The site on this Rheinheimera proteophosphoglycan mixes greasy side chains on helices and strands with polar and charged ones nearby. A binder has to cover the former without burying the latter unpaired. Here a 90-residue minibinder takes on that problem.

Target: MDLSLLQQQLKQGRNAPLESWHPPFCGDIPIRIDREGQWFYQQSPIGRIELVQLFSSVLQYKNDRYVLTTPVEEVAIQVDDAPFLLTNWQWHDNEHGSVLQMMTNLGTEYLISAEYPVQLQAEPGSGLLLPYLQLPRGLTAKFSRALFYQLAEQAVVQMFQGQNHFVLQSGEYQFSLGIADEST

Starting binder: SELTVPRGHPLLIEVDGVLYLVILGDDVDDDDGGVYYVLITFEPDDDDDDDDYTITIEAYDADDPDDYDDYDSFVLYEDENGDYYVTLYR

Structure prediction before any mutation:
Amino acid sequence: MDLSLLQQQLKQGRNAPLESWHPPFCGDIPIRIDREGQWFYQQSPIGRIELVQLFSSVLQYKNDRYVLTTPVEEVAIQVDDAPFLLTNWQWHDNEHGSVLQMMTNLGTEYLISAEYPVQLQAEPGSGLLLPYLQLPRGLTAKFSRALFYQLAEQAVVQMFQGQNHFVLQSGEYQFSLGIADEST
Amino acid sequence: SELTVPRGHPLLIEVDGVLYLVILGDDVDDDDGGVYYVLITFEPDDDDDDDDYTITIEAYDADDPDDYDDYDSFVLYEDENGDYYVTLYR
């Protein structure tokens, strides 16, 4: 509405953390994250990774939608599957033993743990139960296909939540990559 | 020289005390059809008491993320329909 109001928010915004903002929901903007974690504005890729990382820093899942939250508005974007894709992993040794360190397509790293747990979720479209890393603000990261198969080679088939699962250990945290019952 | 981004959606984002004003431009269906990103970064100075910022103004072509220009100043306009556009000056 008013340019003076926007300029005033620029000065006031620098003094307030993100979680203190309760802006109105202002509808959709034509931003989309595809199944590979690639960002688009309308039909054009957003190729500058620094912009993508900036948008990701204010991304939330709430009220059954993905929103970017700014000091003046909250706008919905489209996410086809998960907003992040896990593309690399390595074992990381610390005081809890060997912990799985995962890296997203945007270069952010997470240690798989009770703080960042893995849950099986139905993939949109296929309905297959696939592993998703749970992140803050209601967000998730999907295991890439190559990473999934690499980790599945290290998993142990064992009883987990009443069924046989492909199970991995990350420090003291145990998680499933998927159901293994009747596998051939 | 100057660059005007036709009707964009301004996003004001704050991370760790740094303010980012991002303007995403609309498609132009006549000639270029390009999507524009304008990034205006406000970094607070270390001098404390002042509301001084170091301001960086960069304009990006959506189709070539390595092809961007720096600008010296900007003016944000609101037209009679309530839509925004920005003019960048060099």
């Amino acid at each position: 509405m008013d340019l003076s109001l926007l300029q005033q928010q620029l000065k006031q915004g620098r003094n307030a953390p993100l979680e203190s903002w309760h802006p109105p929901f202002c509808g959709d903007i034509p931003i989309r994250i595809d199944r590979e974690g690639q960002w688009f504005y309308q039909q054009s890729p957003i190729g500058r990774i620094e912009l993508v990382q900036l948008f990701s820093s204010v991304l939330q899942y709430k009220n059954d939608r993905y929103v970017l939250t700014t000091p003046v508005e909250e706008v919905a974007i489209q996410v086809d599957d998960a907003p992040f894709l896990l593309t690399n992993w390595q074992w990381h040794d610390n005081e809890h033993g060997s912990v799985l360190q995962m890296m997203t397509n945007l270069g952010t790293e997470y240690l798989i743990s009770a703080e960042y747990p893995v849950q099986l979720q139905a993939e949109p479209g296929s309905g297959l139960l696939l592993p998703y890393l749970q992140l803050p603000r209601g967000l998730t990261a999907k295991f890439s296909r190559a990473l999934f198969y690499q980790l599945a080679e290290q998993a142990v088939v064992q009883m987990f939540q009443g069924q046989n699962h492909f199970v991995l250990q990350s420090g003291e945290y145990q998680f499933s990559l998927g159901i293994a019952d009747e596998s051939t | 020289s100057e660059l005007t981004v036709p009707r964009g959606h301004p996003l004001l984002i704050e991370v760790d005390g740094v303010l980012y004003l991002v303007i995403l431009g609309d498609d132009v269906d006549d000639d270029d059809g390009g999507v524009y990103y304008v990034l205006i970064t406000f970094e607070p100075d270390d001098d404390d008491d002042d509301d001084d910022y170091t301001i960086t103004i960069e304009a990006y072509d959506a189709d070539d993320p390595d092809d961007y220009d720096d600008y010296d100043s900007f003016v944000l306009y609101e037209d009679e329909n309530g839509d925004y556009y920005v003019t960048l000056y060099r």

All structures are predicted, and every effect on binding is computed from them rather than measured.

At the outset, the binder's Leu11, Ile13, Val22 and Leu24 surround the target's Phe55. Each step makes two replacements in the binder and is compared with the parent sequence, meaning the best design so far.

Step 1, Tyr20→Leu + Tyr84→Arg, is expected to bind about as well as the parent sequence, which stays. Leucine takes over the tyrosine's contact with the target's Leu54, so a ring may be unnecessary there. Arg84 gives up a faint contact with the target's Met1, and the binder shifts somewhat.

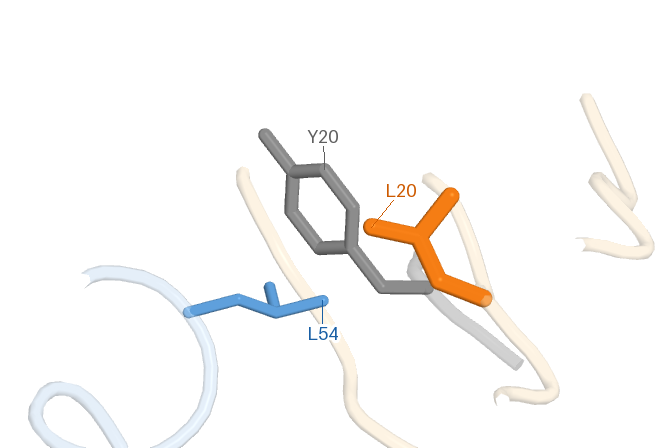
Tyr20→Leu beside the target's Leu54, with the old side chain gray, the new one orange and target residues blue. Dashes in these pictures mark polar contacts in a single prediction; the description keeps to bonds found in a majority of the models.

In step 2, Tyr37→Phe + Asp51→Gln is predicted to weaken binding. The binder sits differently, and position 37 leaves the target's Leu51. Neutral Gln51 meets the target's Gln43 but cannot keep aspartate's salt bridge to target Lys11. Either loss could matter.

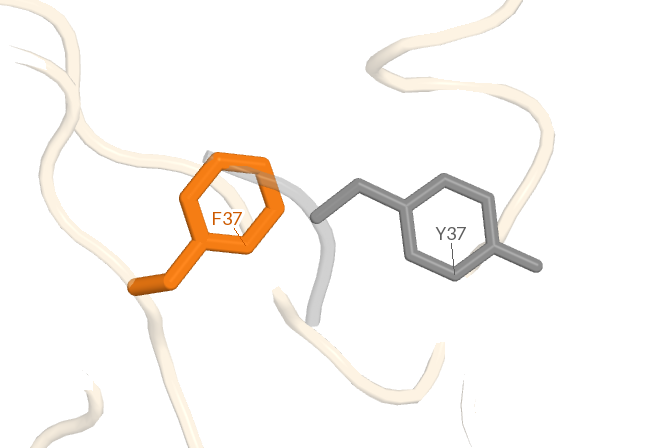
Tyr37→Phe, with the old binder laid onto the new pose and no target residue close enough to draw.

For step 3, Leu19→Phe + Tyr20→Leu, the computed outcome is strongly negative. The old residues touch the target's Leu10 and Leu54, respectively, but the variant cannot be placed reliably. Since Leu20 is tolerated in step 1, suspicion falls on the bulkier Phe19, though it is never tested alone.

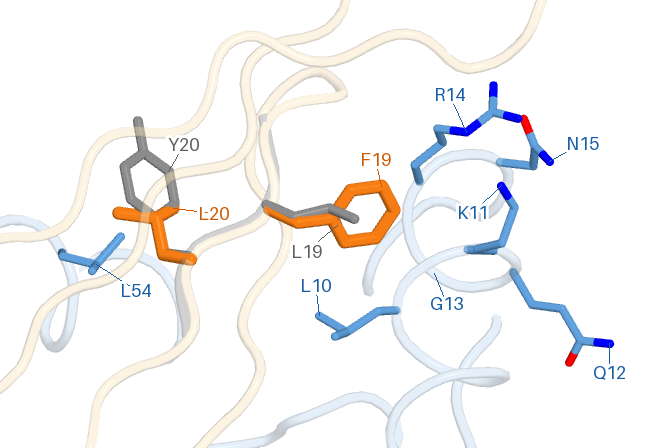
Leu19→Phe + Tyr20→Leu laid onto the earlier pose, near the target's Leu10, Arg14 and Leu54.

Step 4, Tyr53→His + Ala62→Ser, makes the modelled interaction much weaker, and no trustworthy arrangement emerges. Tyr53 lies against the target's Arg14 and hydrogen-bonds to it, a reach the shorter histidine may lack. Ala62 only grazes the target's Pro45 and Gly47.

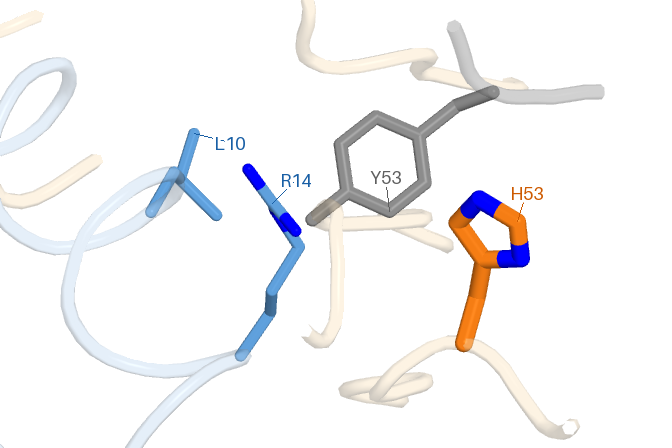
Tyr53→His laid onto the earlier pose, with the target's Leu10 and Arg14.

In step 5, Pro10→Ile + Gly34→Ala outperforms the parent sequence in the prediction and succeeds it. Ile10 adds only glancing contacts with the target's Met1 and Leu6, and loop position 34 has no consistent partner before or after. Nearby, the binder's His9 moves its hydrogen bond from target Glu73 to Tyr41 and picks up Pro30. Isoleucine suits a strand better than proline, and alanine restricts a loop more than glycine, so the benefit may come through the backbone.

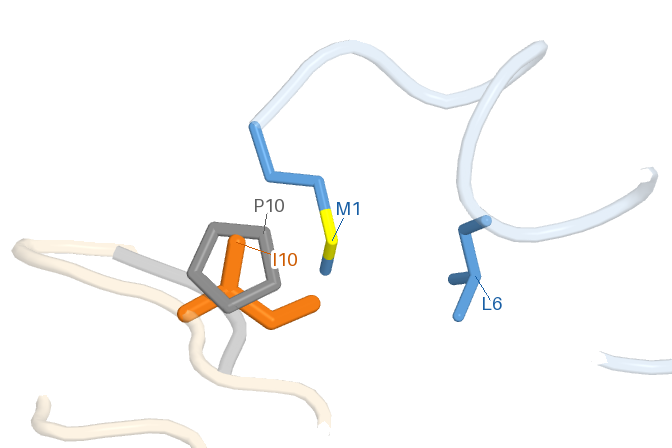
Pro10→Ile with the target's Met1 and Leu6.

Step 6, Ile13→Tyr + Asp50→Ile, seems to strongly disfavor complex formation, and the model finds no dependable fit. Ile13 nestles among the target's Leu54, Phe55 and Val58, where a long ring with a polar tip may not fit. Asp50 makes a backbone hydrogen bond to target Arg14, which a change in its loop could also disturb.

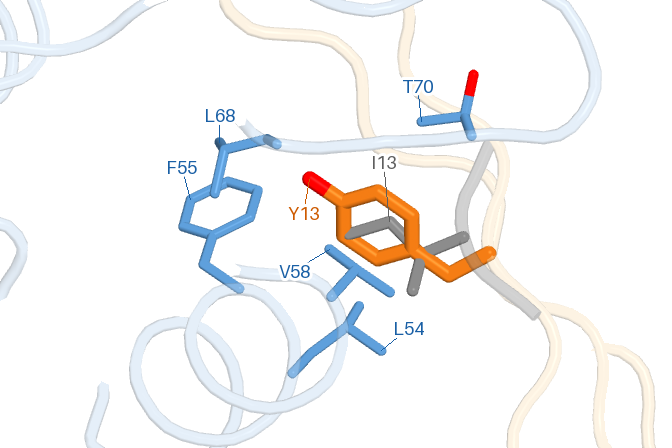
Ile13→Tyr with the target's Leu54, Phe55, Val58, Leu68 and Thr70.

Step 7, Gly8→Tyr + Ala34→Gly, is predicted to bind worse than the parent sequence. Tyrosine merely brushes the target's Tyr41, as glycine does, and position 34 still has no regular contact. The contacts do not explain the drop, and with two replacements it cannot be pinned on losing Ala34.

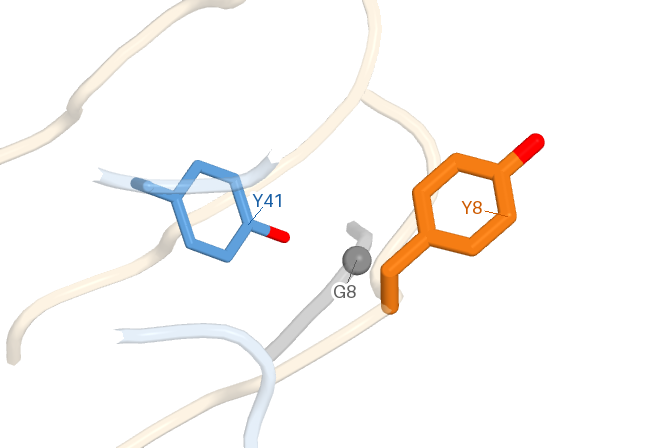
Gly8→Tyr beside the target's Tyr41.

In step 8, His9→Phe + Tyr37→Trp is predicted to reduce binding. Phe9 still touches the target's Ile29 but loses Pro30 and cannot hydrogen-bond to Tyr41. Trp37 trades the target's Leu51 for Ser44 and Pro45, while the binder's Leu24 loses its backbone hydrogen bond to Tyr41. The extra ring surface apparently fails to repay these losses.

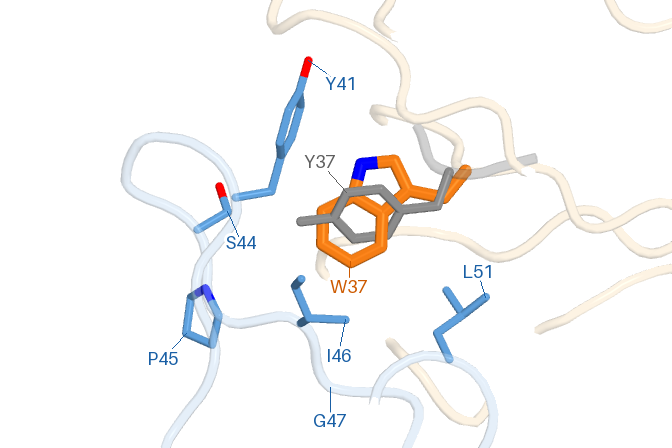
Tyr37→Trp with the target's Tyr41, Ser44, Pro45, Ile46 and Leu51.

The computed result of step 9, Tyr37→Trp + Ala62→Gly, is negative for binding. This time tryptophan keeps the target's Leu51 but loses Tyr41 and Ile46, and the binder's His9 swings back to target Glu73. Position 62 stays marginal. Both tryptophan variants lose a hydrogen bond to Tyr41, hinting that this ring is too large here.

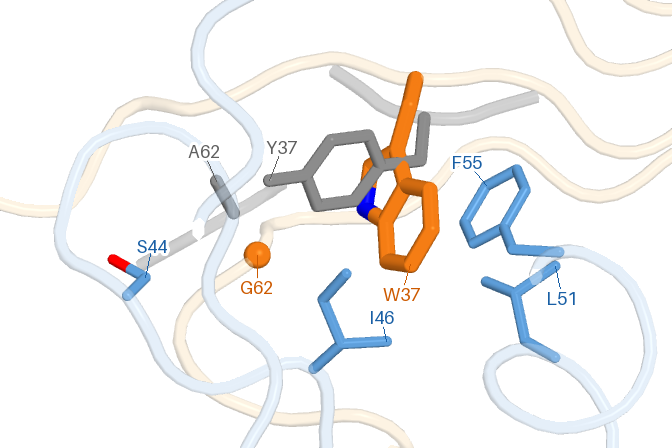
Tyr37→Trp + Ala62→Gly, with the old binder laid onto the new pose, near the target's Ser44, Ile46, Leu51 and Phe55.

Step 10, Leu12→Lys + Tyr20→Met, makes the predicted interaction far weaker, with no credible docked structure. Leu12 rests on the target's Leu6 and Gln9, and Tyr20 on its Leu54. Methionine is still hydrophobic, so placing a charge against Leu6 looks the likelier problem.

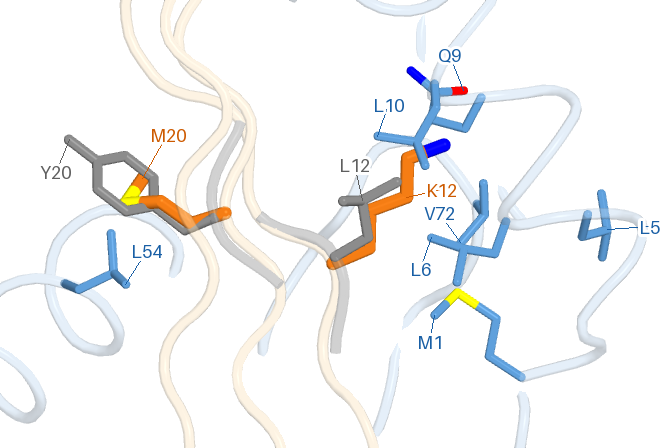
Leu12→Lys + Tyr20→Met laid onto the earlier pose, near the target's Leu6, Gln9, Leu10 and Leu54.

In step 11, Tyr37→Phe + Glu43→Thr beats the parent sequence in the model and is carried forward. Phe37 keeps the target's Tyr41 and Ile46 while releasing Leu51, and the binder's Asp26 gains a hydrogen bond to Tyr41. Position 43 has no lasting target contact either way, though threonine may steady its strand. Phe37 also appears in step 2, with a different parent sequence and companion replacement, so any benefit from it appears to depend on context.

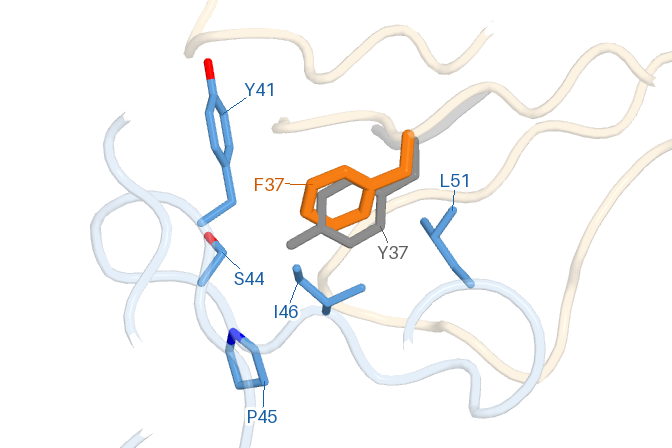
Tyr37→Phe with the target's Tyr41, Ser44, Pro45, Ile46 and Leu51.

Step 12, Leu21→Met + Phe37→Ile, seems to disfavor the modelled complex. Met21 loses leucine's contact with the target's Leu6 and only skims Leu3. Ile37 lets go of the target's Tyr41 and Ile46, suggesting that a ring spans this gap better. The hydrogen bond from the binder's His9 to Tyr41 also disappears.

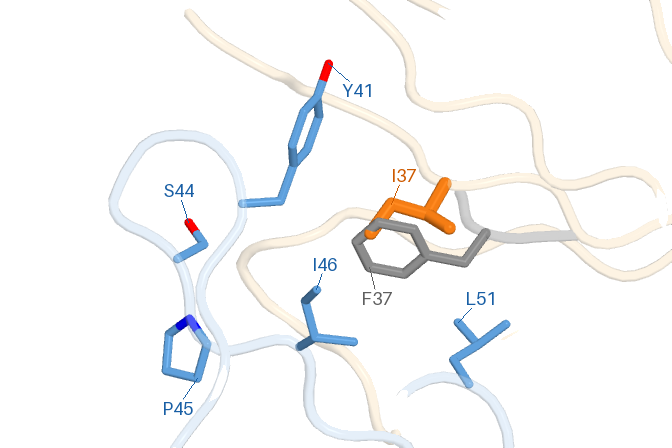
Phe37→Ile with the target's Tyr41, Ser44, Pro45, Ile46 and Leu51.

Step 13, Leu11→Tyr + Tyr68→Met, is expected to bind far worse than the parent sequence. Tyr11 keeps the target's Phe55 but exchanges Ile29 for the more polar Thr70. Met68 preserves the contact with target Arg48, which points tentatively to position 11 as the cause.

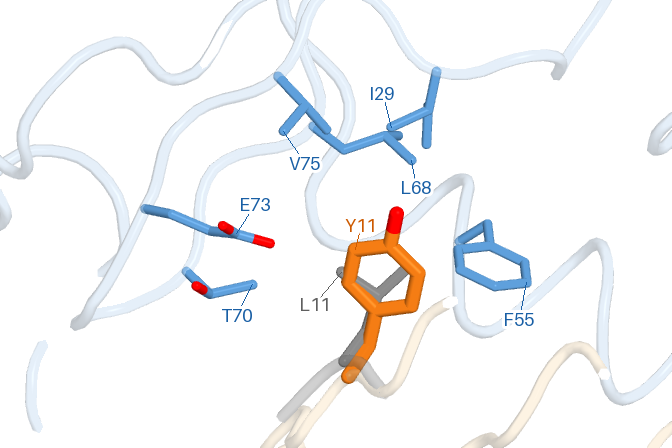
Leu11→Tyr with the target's Ile29, Phe55, Thr70 and Glu73.

In step 14, Leu39→Ile + Tyr60→Phe is predicted to weaken binding sharply, conservative as it looks. Leu39 only edges the target's Leu51 and Leu54, whereas Tyr60 lies against its Arg48 and Leu51. Neither new residue holds a contact, and the binder shifts, losing the bond from His9 to target Tyr41. Altered branching or the missing hydroxyl could be responsible.

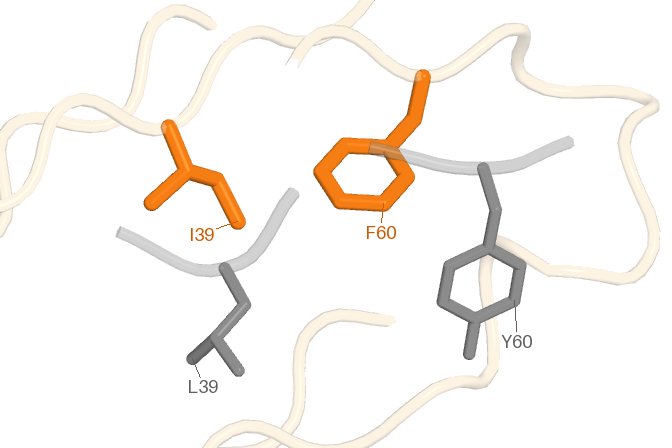
Leu39→Ile + Tyr60→Phe, with the old binder laid onto the new pose and no target residue near enough to show.

For step 15, Leu11→Lys + Tyr53→Arg, the computed effect is heavily negative. Lys11 keeps the target's Phe55 and forms a salt bridge with Glu73 but, like Tyr11, loses Ile29. Arg53 gives up tyrosine's contact and hydrogen bond with the target's Arg14, perhaps through like-charge repulsion. The new salt bridge does not appear to compensate.

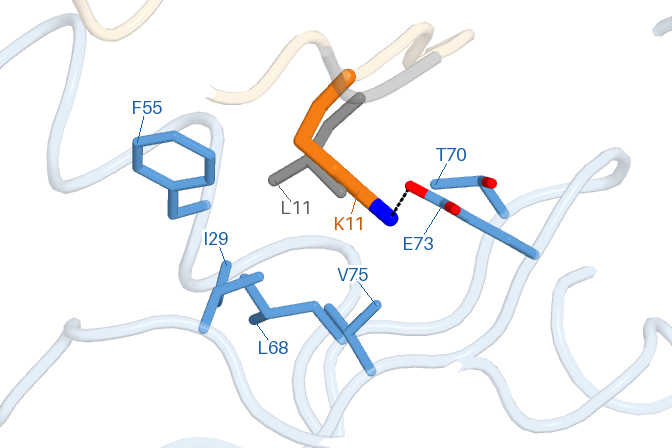
Leu11→Lys with the target's Ile29, Phe55, Thr70 and Glu73.

The best design overall comes from step 11 and carries Pro10→Ile + Gly34→Ala + Tyr37→Phe + Glu43→Thr. It is predicted to bind far better than the start, with a confidently modelled interface.

Final binder: SELTVPRGHILLIEVDGVLYLVILGDDVDDDDGAVYFVLITFTPDDDDDDDDYTITIEAYDADDPDDYDDYDSFVLYEDENGDYYVTLYR

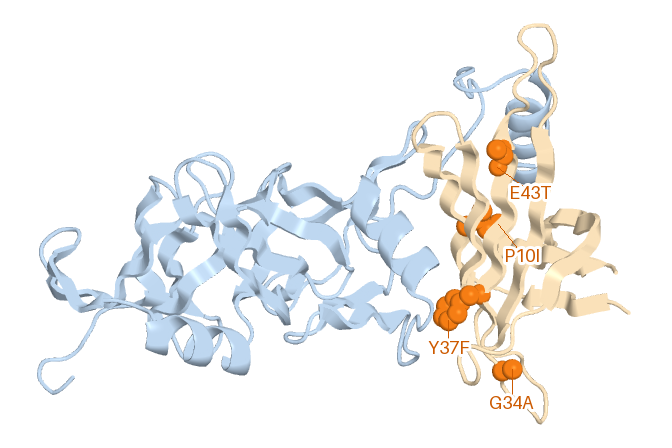
The final complex, with the target pale blue, the binder pale orange and side chains that differ from the start as orange spheres.

Bearing in mind that every replacement comes paired with another, the predictions favor a compact aliphatic center. The binder's Leu11, Ile13, Val22 and Leu24 cover the target's Phe55 and its neighbors, with Leu11 also reaching Ile29. Leucines at binder positions 12, 19 and 21 cover the target's Leu6 and Leu10, while position 20 appears to accept tyrosine or leucine against Leu54.

Around that center, the models favor hydrogen bonds to the target's Tyr41 from the binder's His9, Asp26 and Leu24 backbone, with a medium-sized ring at position 37 against target Tyr41 and Ile46. The target's arginines are met by tyrosines: binder Tyr53 at Arg14, supported by a salt bridge from Asp51, and Tyr60 and Tyr68 at Arg48. Away from the main contacts, Ile10, Ala34 and Thr43 may help by supporting the fold.

The predictions argue against large rings at binder positions 11, 13 and 19, lysine at 11 or 12, tryptophan or isoleucine at 37, and giving up the hydrogen-bonding side chains of His9 and Tyr53.